The starting design is a 121-residue nanobody that sits against its target mainly through CDR3, with help from CDR1 and CDR2. The target is a Phage-Barnase-EndoU-ColicinE5/D-RelE like nuclease 2 domain-containing protein from a Candidatus Bathyarchaeota archaeon. Every structure here is predicted, and every outcome is computed from those structures rather than measured.

Target sequence: MEGCDEFTVSDNVVKHVFKRHRDWVNMIGLRSVEDVKTFMMDVLKRPDEVYRDNFNGNIRYFLRRISDDYWLCVITVGSEARTAYLINQKKYSRYRVARWL

Starting nanobody: QVQLQESGGGLVQAGGSLRLSCAASGRGVRILDAGWYRQAPGKERELVATITYGGDTDYADSVRGRFTIARDNAKNTVYLQMNSLNPEDTAVYYCNADLKERDEPEEKQYWGQGTQVTVSS

Numbering runs sequentially along each chain and follows no antibody scheme. In CDR3, binder P105 rests against target I75 and R82, binder E106 hydrogen-bonds to target H16, H21 and T83, and binder E107 forms a salt bridge with target R99. In CDR1, binder D33 pairs with target R94, while binder R30 reaches target N54 and F55. Each design is built from and compared with the current lead, the best so far, beginning with this one.

Problem: What happens with L32Y+Y110F, which changes both CDR1 and CDR3?

Solution: The pair is predicted to improve binding and becomes the current lead. Leucine only grazes target A98 and R99, whereas the larger tyrosine lies against R99 and hydrogen-bonds to target N54. Binder D33 also gains a salt bridge to target R99. Binder position 110 has no stable contact either way, but neither replacement is tested alone.

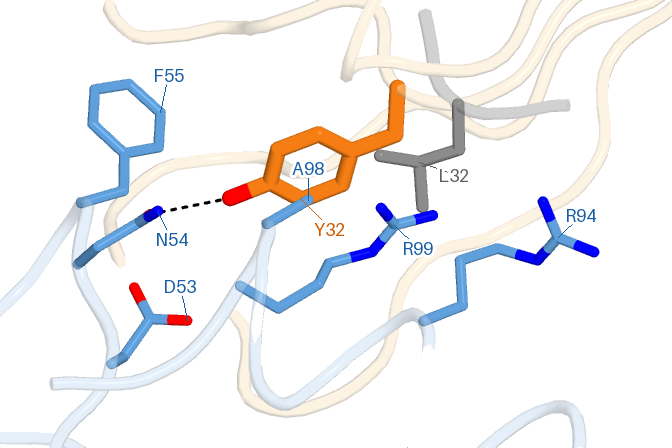
L32Y near target N54, A98 and R99, with the old side chain gray, the new one orange and target residues blue. Throughout, dashed lines are the polar contacts of just the one model drawn; a bond that most other predictions lack is treated as absent in the text.

Problem: How does reversing two CDR3 charges with E101K+E107R affect the complex?

Solution: The modelled interaction gets much weaker, and no reliable pose emerges. Binder E101 only brushes target F55, but binder E107 pairs with target R99. An arginine there would face another positive charge, a plausible source of trouble.

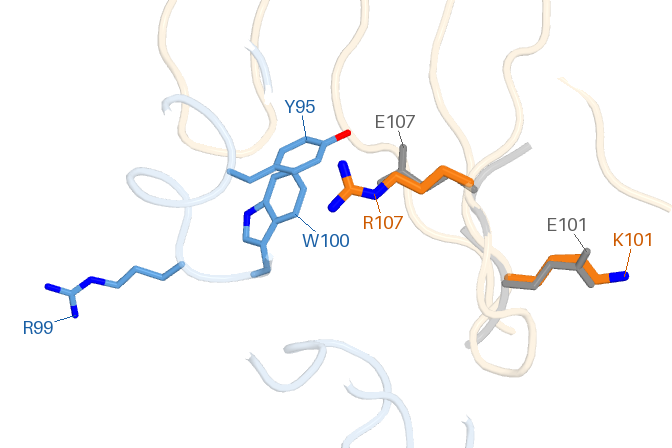
E101K+E107R, with target Y95, R99 and W100.

Problem: What follows from Y32L+K100A, restoring the CDR1 leucine and shortening a CDR3 side chain?

Solution: This design is disfavored by the calculation. Leucine gives up the tyrosine's contacts with target N54 and R99, and alanine cannot keep the lysine's salt bridge to target D53. Either loss could contribute.

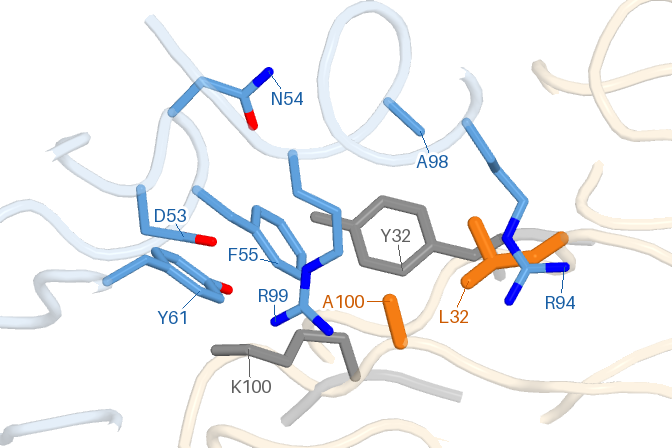
Y32L+K100A near target D53, N54, F55 and R99.

Problem: Does lengthening a CDR3 acid with D103E make a difference?

Solution: Predicted binding stays about the same, and the current lead stands. The hydrogen bond to target N56 fades to a glancing contact, which suggests that it contributes little.

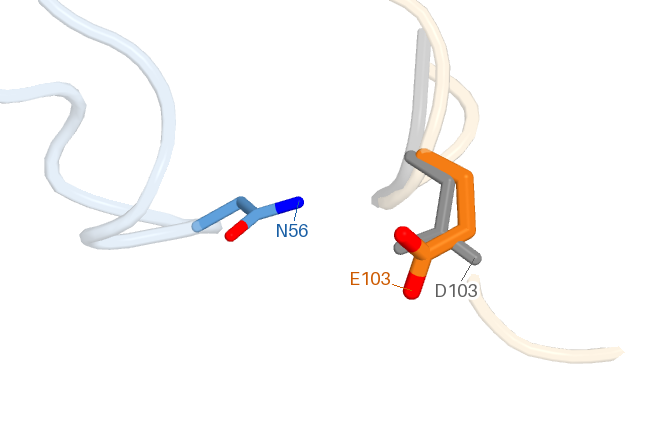
D103E beside target N56.

Problem: What does K100R+D103G+K108P, all within CDR3, do?

Solution: It is expected to enhance affinity, and all three replacements enter the current lead. Arginine keeps the salt bridge to target D53 and adds packing against target F55. Glycine gives up the hydrogen bond to target N56. Where binder K108 has no lasting contact, proline nestles against target H21 and Y85, and its backbone hydrogen-bonds to target R20.

The pose also shifts. Binder R30 lets go of target N54 and F55, while binder D98 and E104 gain salt bridges to target K91 and R82, respectively. Binder E107 now engages target H16, H21 and T83, and binder E106 pairs with target R99. A flexible glycine and a rigid proline may together reshape the loop, though the credit cannot be divided.

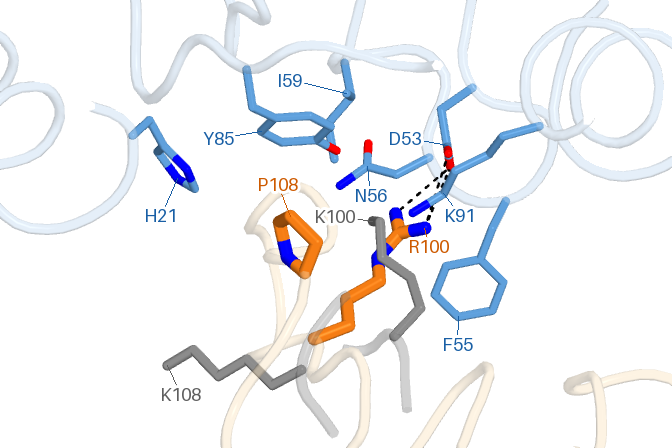
K100R and K108P, with target H21, D53, F55 and Y85.

Problem: How does the nanobody respond to D33S+D98L, which neutralizes an acid in CDR1 and another in CDR3?

Solution: The change is predicted to impair binding severely, leaving no dependable pose. In the current lead, binder D33 pairs with target R94 and R99, and binder D98 with target K91. Neither serine nor leucine can balance that cluster of positive charge, which probably explains the loss.

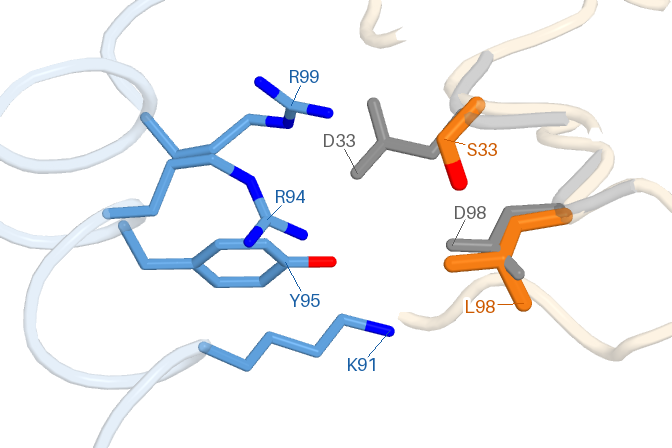
D33S+D98L laid onto the earlier pose, near target K91, R94 and R99.

Problem: What is the effect of P108G alone in CDR3?

Solution: The calculation strongly disfavors it and cannot place the nanobody with confidence. Glycine has no ring to set against target H21 and Y85, and it frees a backbone that proline restrains. Packing and loop shape may both matter here.

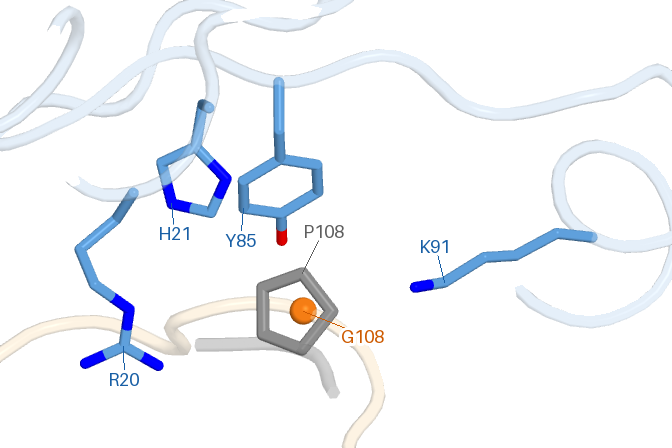
P108G beside target R20, H21 and Y85.

Problem: Where does the CDR3 pair D98T+E106K take the design?

Solution: Affinity is expected to be greatly reduced, and the pose becomes uncertain. Threonine removes the charge facing target K91. Binder E106 hydrogen-bonds to target Y95 and pairs with target R99, so a lysine there probably turns attraction into repulsion.

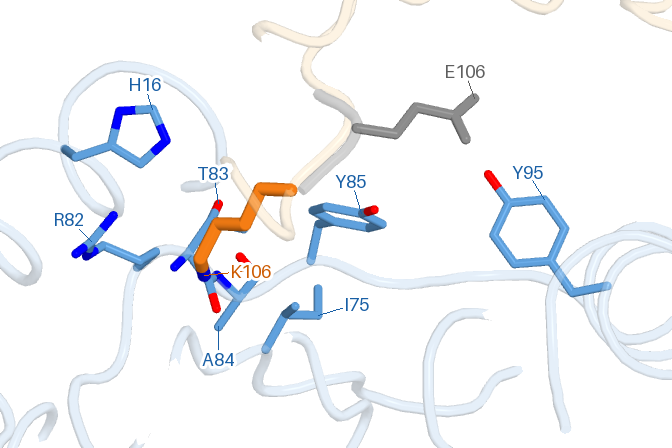
E106K laid onto the earlier pose, with target T83, Y85 and Y95.

Problem: What if three CDR3 glutamates are exchanged through E104Y+E106K+E107T?

Solution: This is predicted to diminish binding sharply, with no credible arrangement of the complex. The glutamates form salt bridges with target R82, R99 and R20, respectively, and binder E107 also hydrogen-bonds to target H16, H21 and T83. The loop likely loses its charge match to this basic surface.

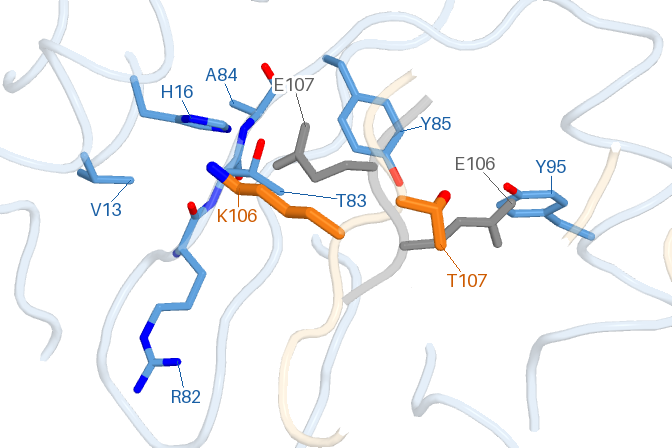
E106K and E107T laid onto the earlier pose, near target H16, R82, T83 and Y95.

Problem: How does an aromatic side chain, introduced by P105F, fare in CDR3?

Solution: The modelled interaction becomes far weaker. Proline fits against target I59, I75, R82 and T83. Phenylalanine keeps all but I59, yet the pose moves, breaking the salt bridges from binder D33 to target R99 and from binder D98 to target K91. The site seems to suit proline's compact shape or constrained backbone.

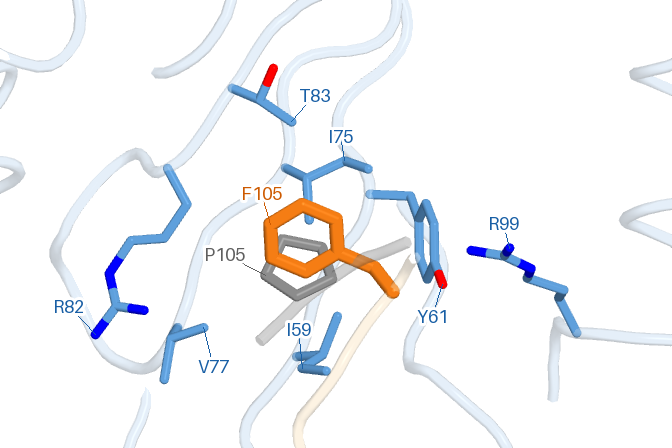
P105F among target I59, I75, R82 and T83.

Problem: What comes of D33S+D98N, which puts small polar residues in CDR1 and CDR3?

Solution: The design is heavily disfavored by the calculation and finds no convincing pose. Asparagine is close to aspartate in shape, yet this pair does as poorly as D33S+D98L. Charge facing target K91, R94 and R99 appears important, although the shared D33S could account for both results.

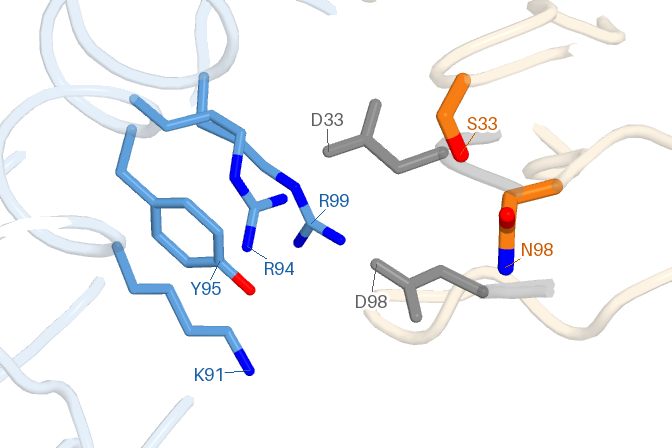
D33S+D98N, with target K91, R94 and R99.

Problem: What results from Y32L+T52D+G103Y, one replacement in each CDR?

Solution: Together they are expected to reduce affinity substantially. Binder position 32 loses its packing against target R99, and position 52 its packing against target R94, while the new tyrosine only skims target N56. In the shifted pose, binder D98 parts from target K91, and binder R100 approaches the like charge of target R99.

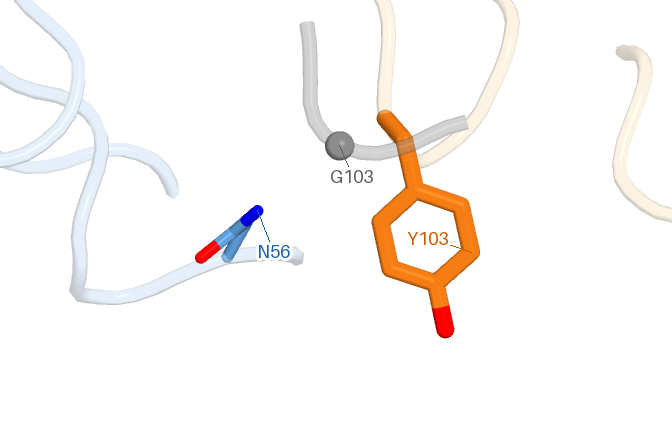
G103Y beside target N56.

Problem: Does F110S, near the end of CDR3, change anything?

Solution: It is predicted to impair binding. Although binder F110 has no stable contact when first introduced, it lies against target R20 in the current lead. Serine hardly reaches that arginine, suggesting that the broad ring provides useful packing.

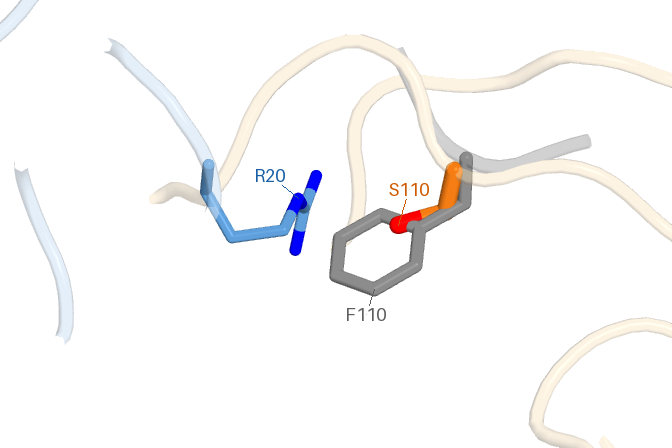
F110S beside target R20.

Problem: What happens when Y32A trims the CDR1 tyrosine to a methyl group?

Solution: The modelled interaction is essentially unchanged, and the current lead keeps its tyrosine. Alanine makes only faint contact with target R99, so the ring appears dispensable in this pose. That cautions against blaming the result of Y32L+T52D+G103Y on the missing ring.

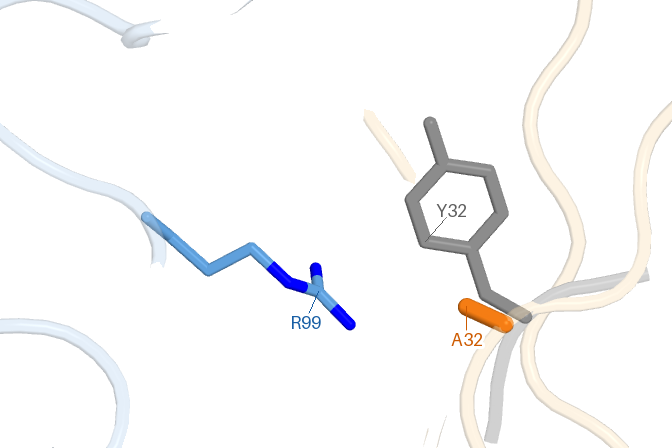
Y32A beside target R99.

Problem: How do the neighboring CDR3 replacements E104D+P105R play out?

Solution: They are predicted to diminish binding greatly, and no trustworthy pose remains. The shorter acid may struggle to reach target R82. Arginine, meanwhile, would bring bulk and positive charge next to that same residue and the hydrophobic target I59 and I75.

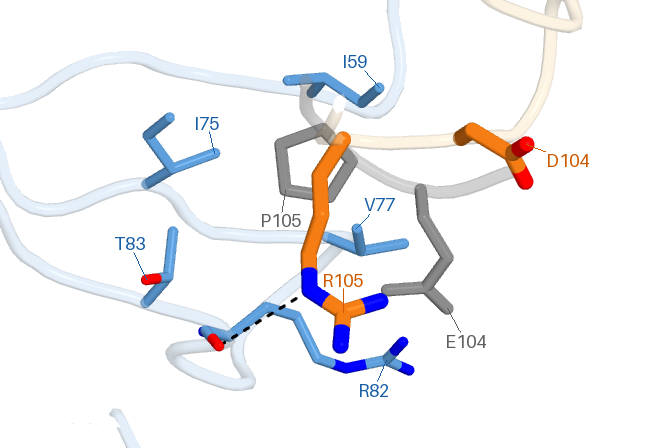
E104D+P105R near target I59, I75 and R82.

Problem: What does the calculation make of G103S+P105E+P108H in CDR3?

Solution: It disfavors the combination. Serine, like glycine, only grazes target N56. Glutamate keeps packing against target I75 and R82 and adds a salt bridge to the latter, but histidine loses the proline's hold on target R20, H21 and Y85, and the pose shifts. The setback is smaller than with P105F or P108G, perhaps because the new charge pair partly compensates.

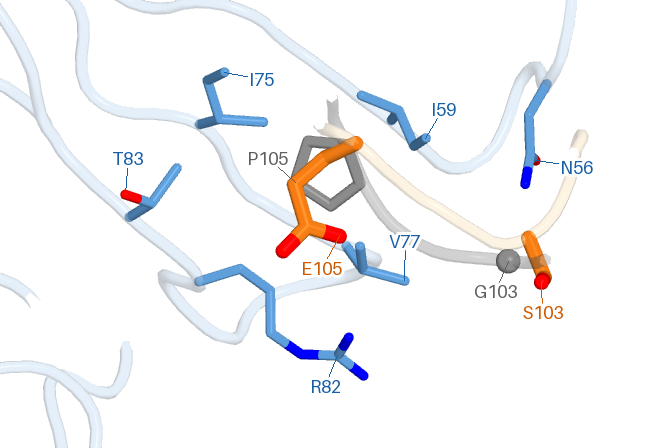
G103S and P105E, with target N56, I75 and R82.

Problem: How does D98Q+R100Y+P108D, which redistributes charge along CDR3, compare?

Solution: The modelled interaction gets far weaker, with no well-defined pose. The replacements remove the charges that pair with target K91 and D53, along with the proline that rests on target H21 and Y85. Their separate effects are unknown.

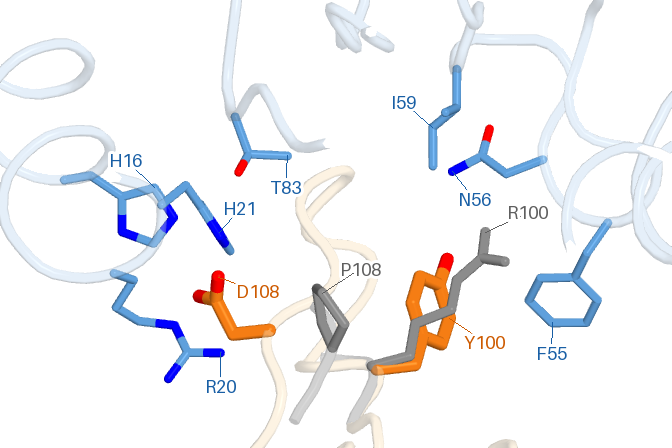
R100Y and P108D laid onto the earlier pose, near target R20, H21 and F55.

Problem: What is the effect of exchanging a CDR3 acid for an aromatic residue with E101Y?

Solution: The replacement is predicted to boost binding and joins the current lead. Neither side chain makes a stable contact with the target, and the only gain is that binder P105 now also packs against target V77. That contact appears with Y32A and F110S too, so the contacts do not explain the improvement.

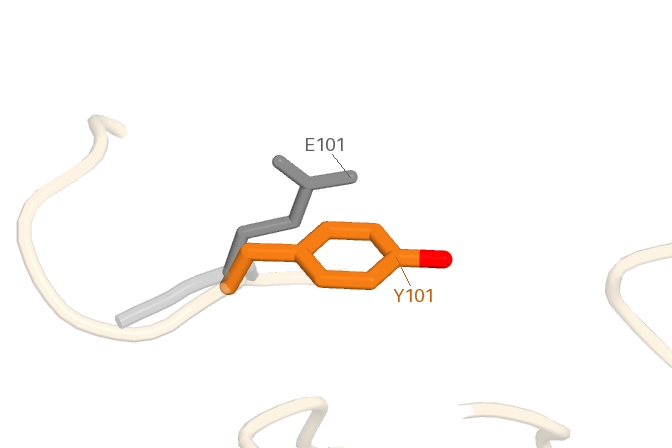
E101Y, with no target residue close enough to be drawn.

The best design overall carries L32Y+K100R+E101Y+D103G+K108P+Y110F. The calculation strongly favors it over the starting nanobody and predicts its interface with confidence.

Final nanobody: QVQLQESGGGLVQAGGSLRLSCAASGRGVRIYDAGWYRQAPGKERELVATITYGGDTDYADSVRGRFTIARDNAKNTVYLQMNSLNPEDTAVYYCNADLRYRGEPEEPQFWGQGTQVTVSS

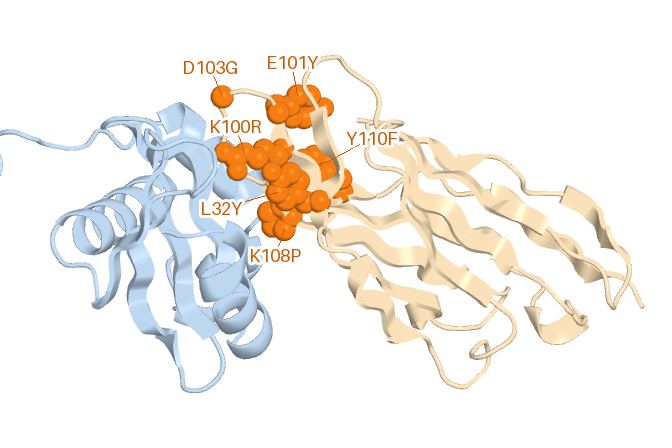
The whole final complex, with the target pale blue, the binder pale orange and side chains that differ from the start as orange spheres.

For this target, the predictions favor a binder that presents acids to a largely basic surface. Binder D33 faces target R94 and R99, while binder D98, E104, E106 and E107 meet target K91, R82, R99 and R20, respectively. Binder E107 also hydrogen-bonds to target H16, H21 and T83. The exception is binder position 100, where a positive side chain suits target D53. Most of the evidence for these charges comes from combined replacements, so the pattern is firmer than any single pairing.

The predictions also favor compact, rigid prolines at binder positions 105 and 108, the first against target I59, I75 and V77 and the second against target H21 and Y85. An aromatic ring at binder position 110 suits target R20. Tyrosine is favored over glutamate at binder position 101 for unclear reasons, and position 32 tolerates alanine. The changes to avoid are neutralizing or reversing the interface acids, adding bulk at binder position 105, giving up the proline at 108 and shrinking the side chain at 110.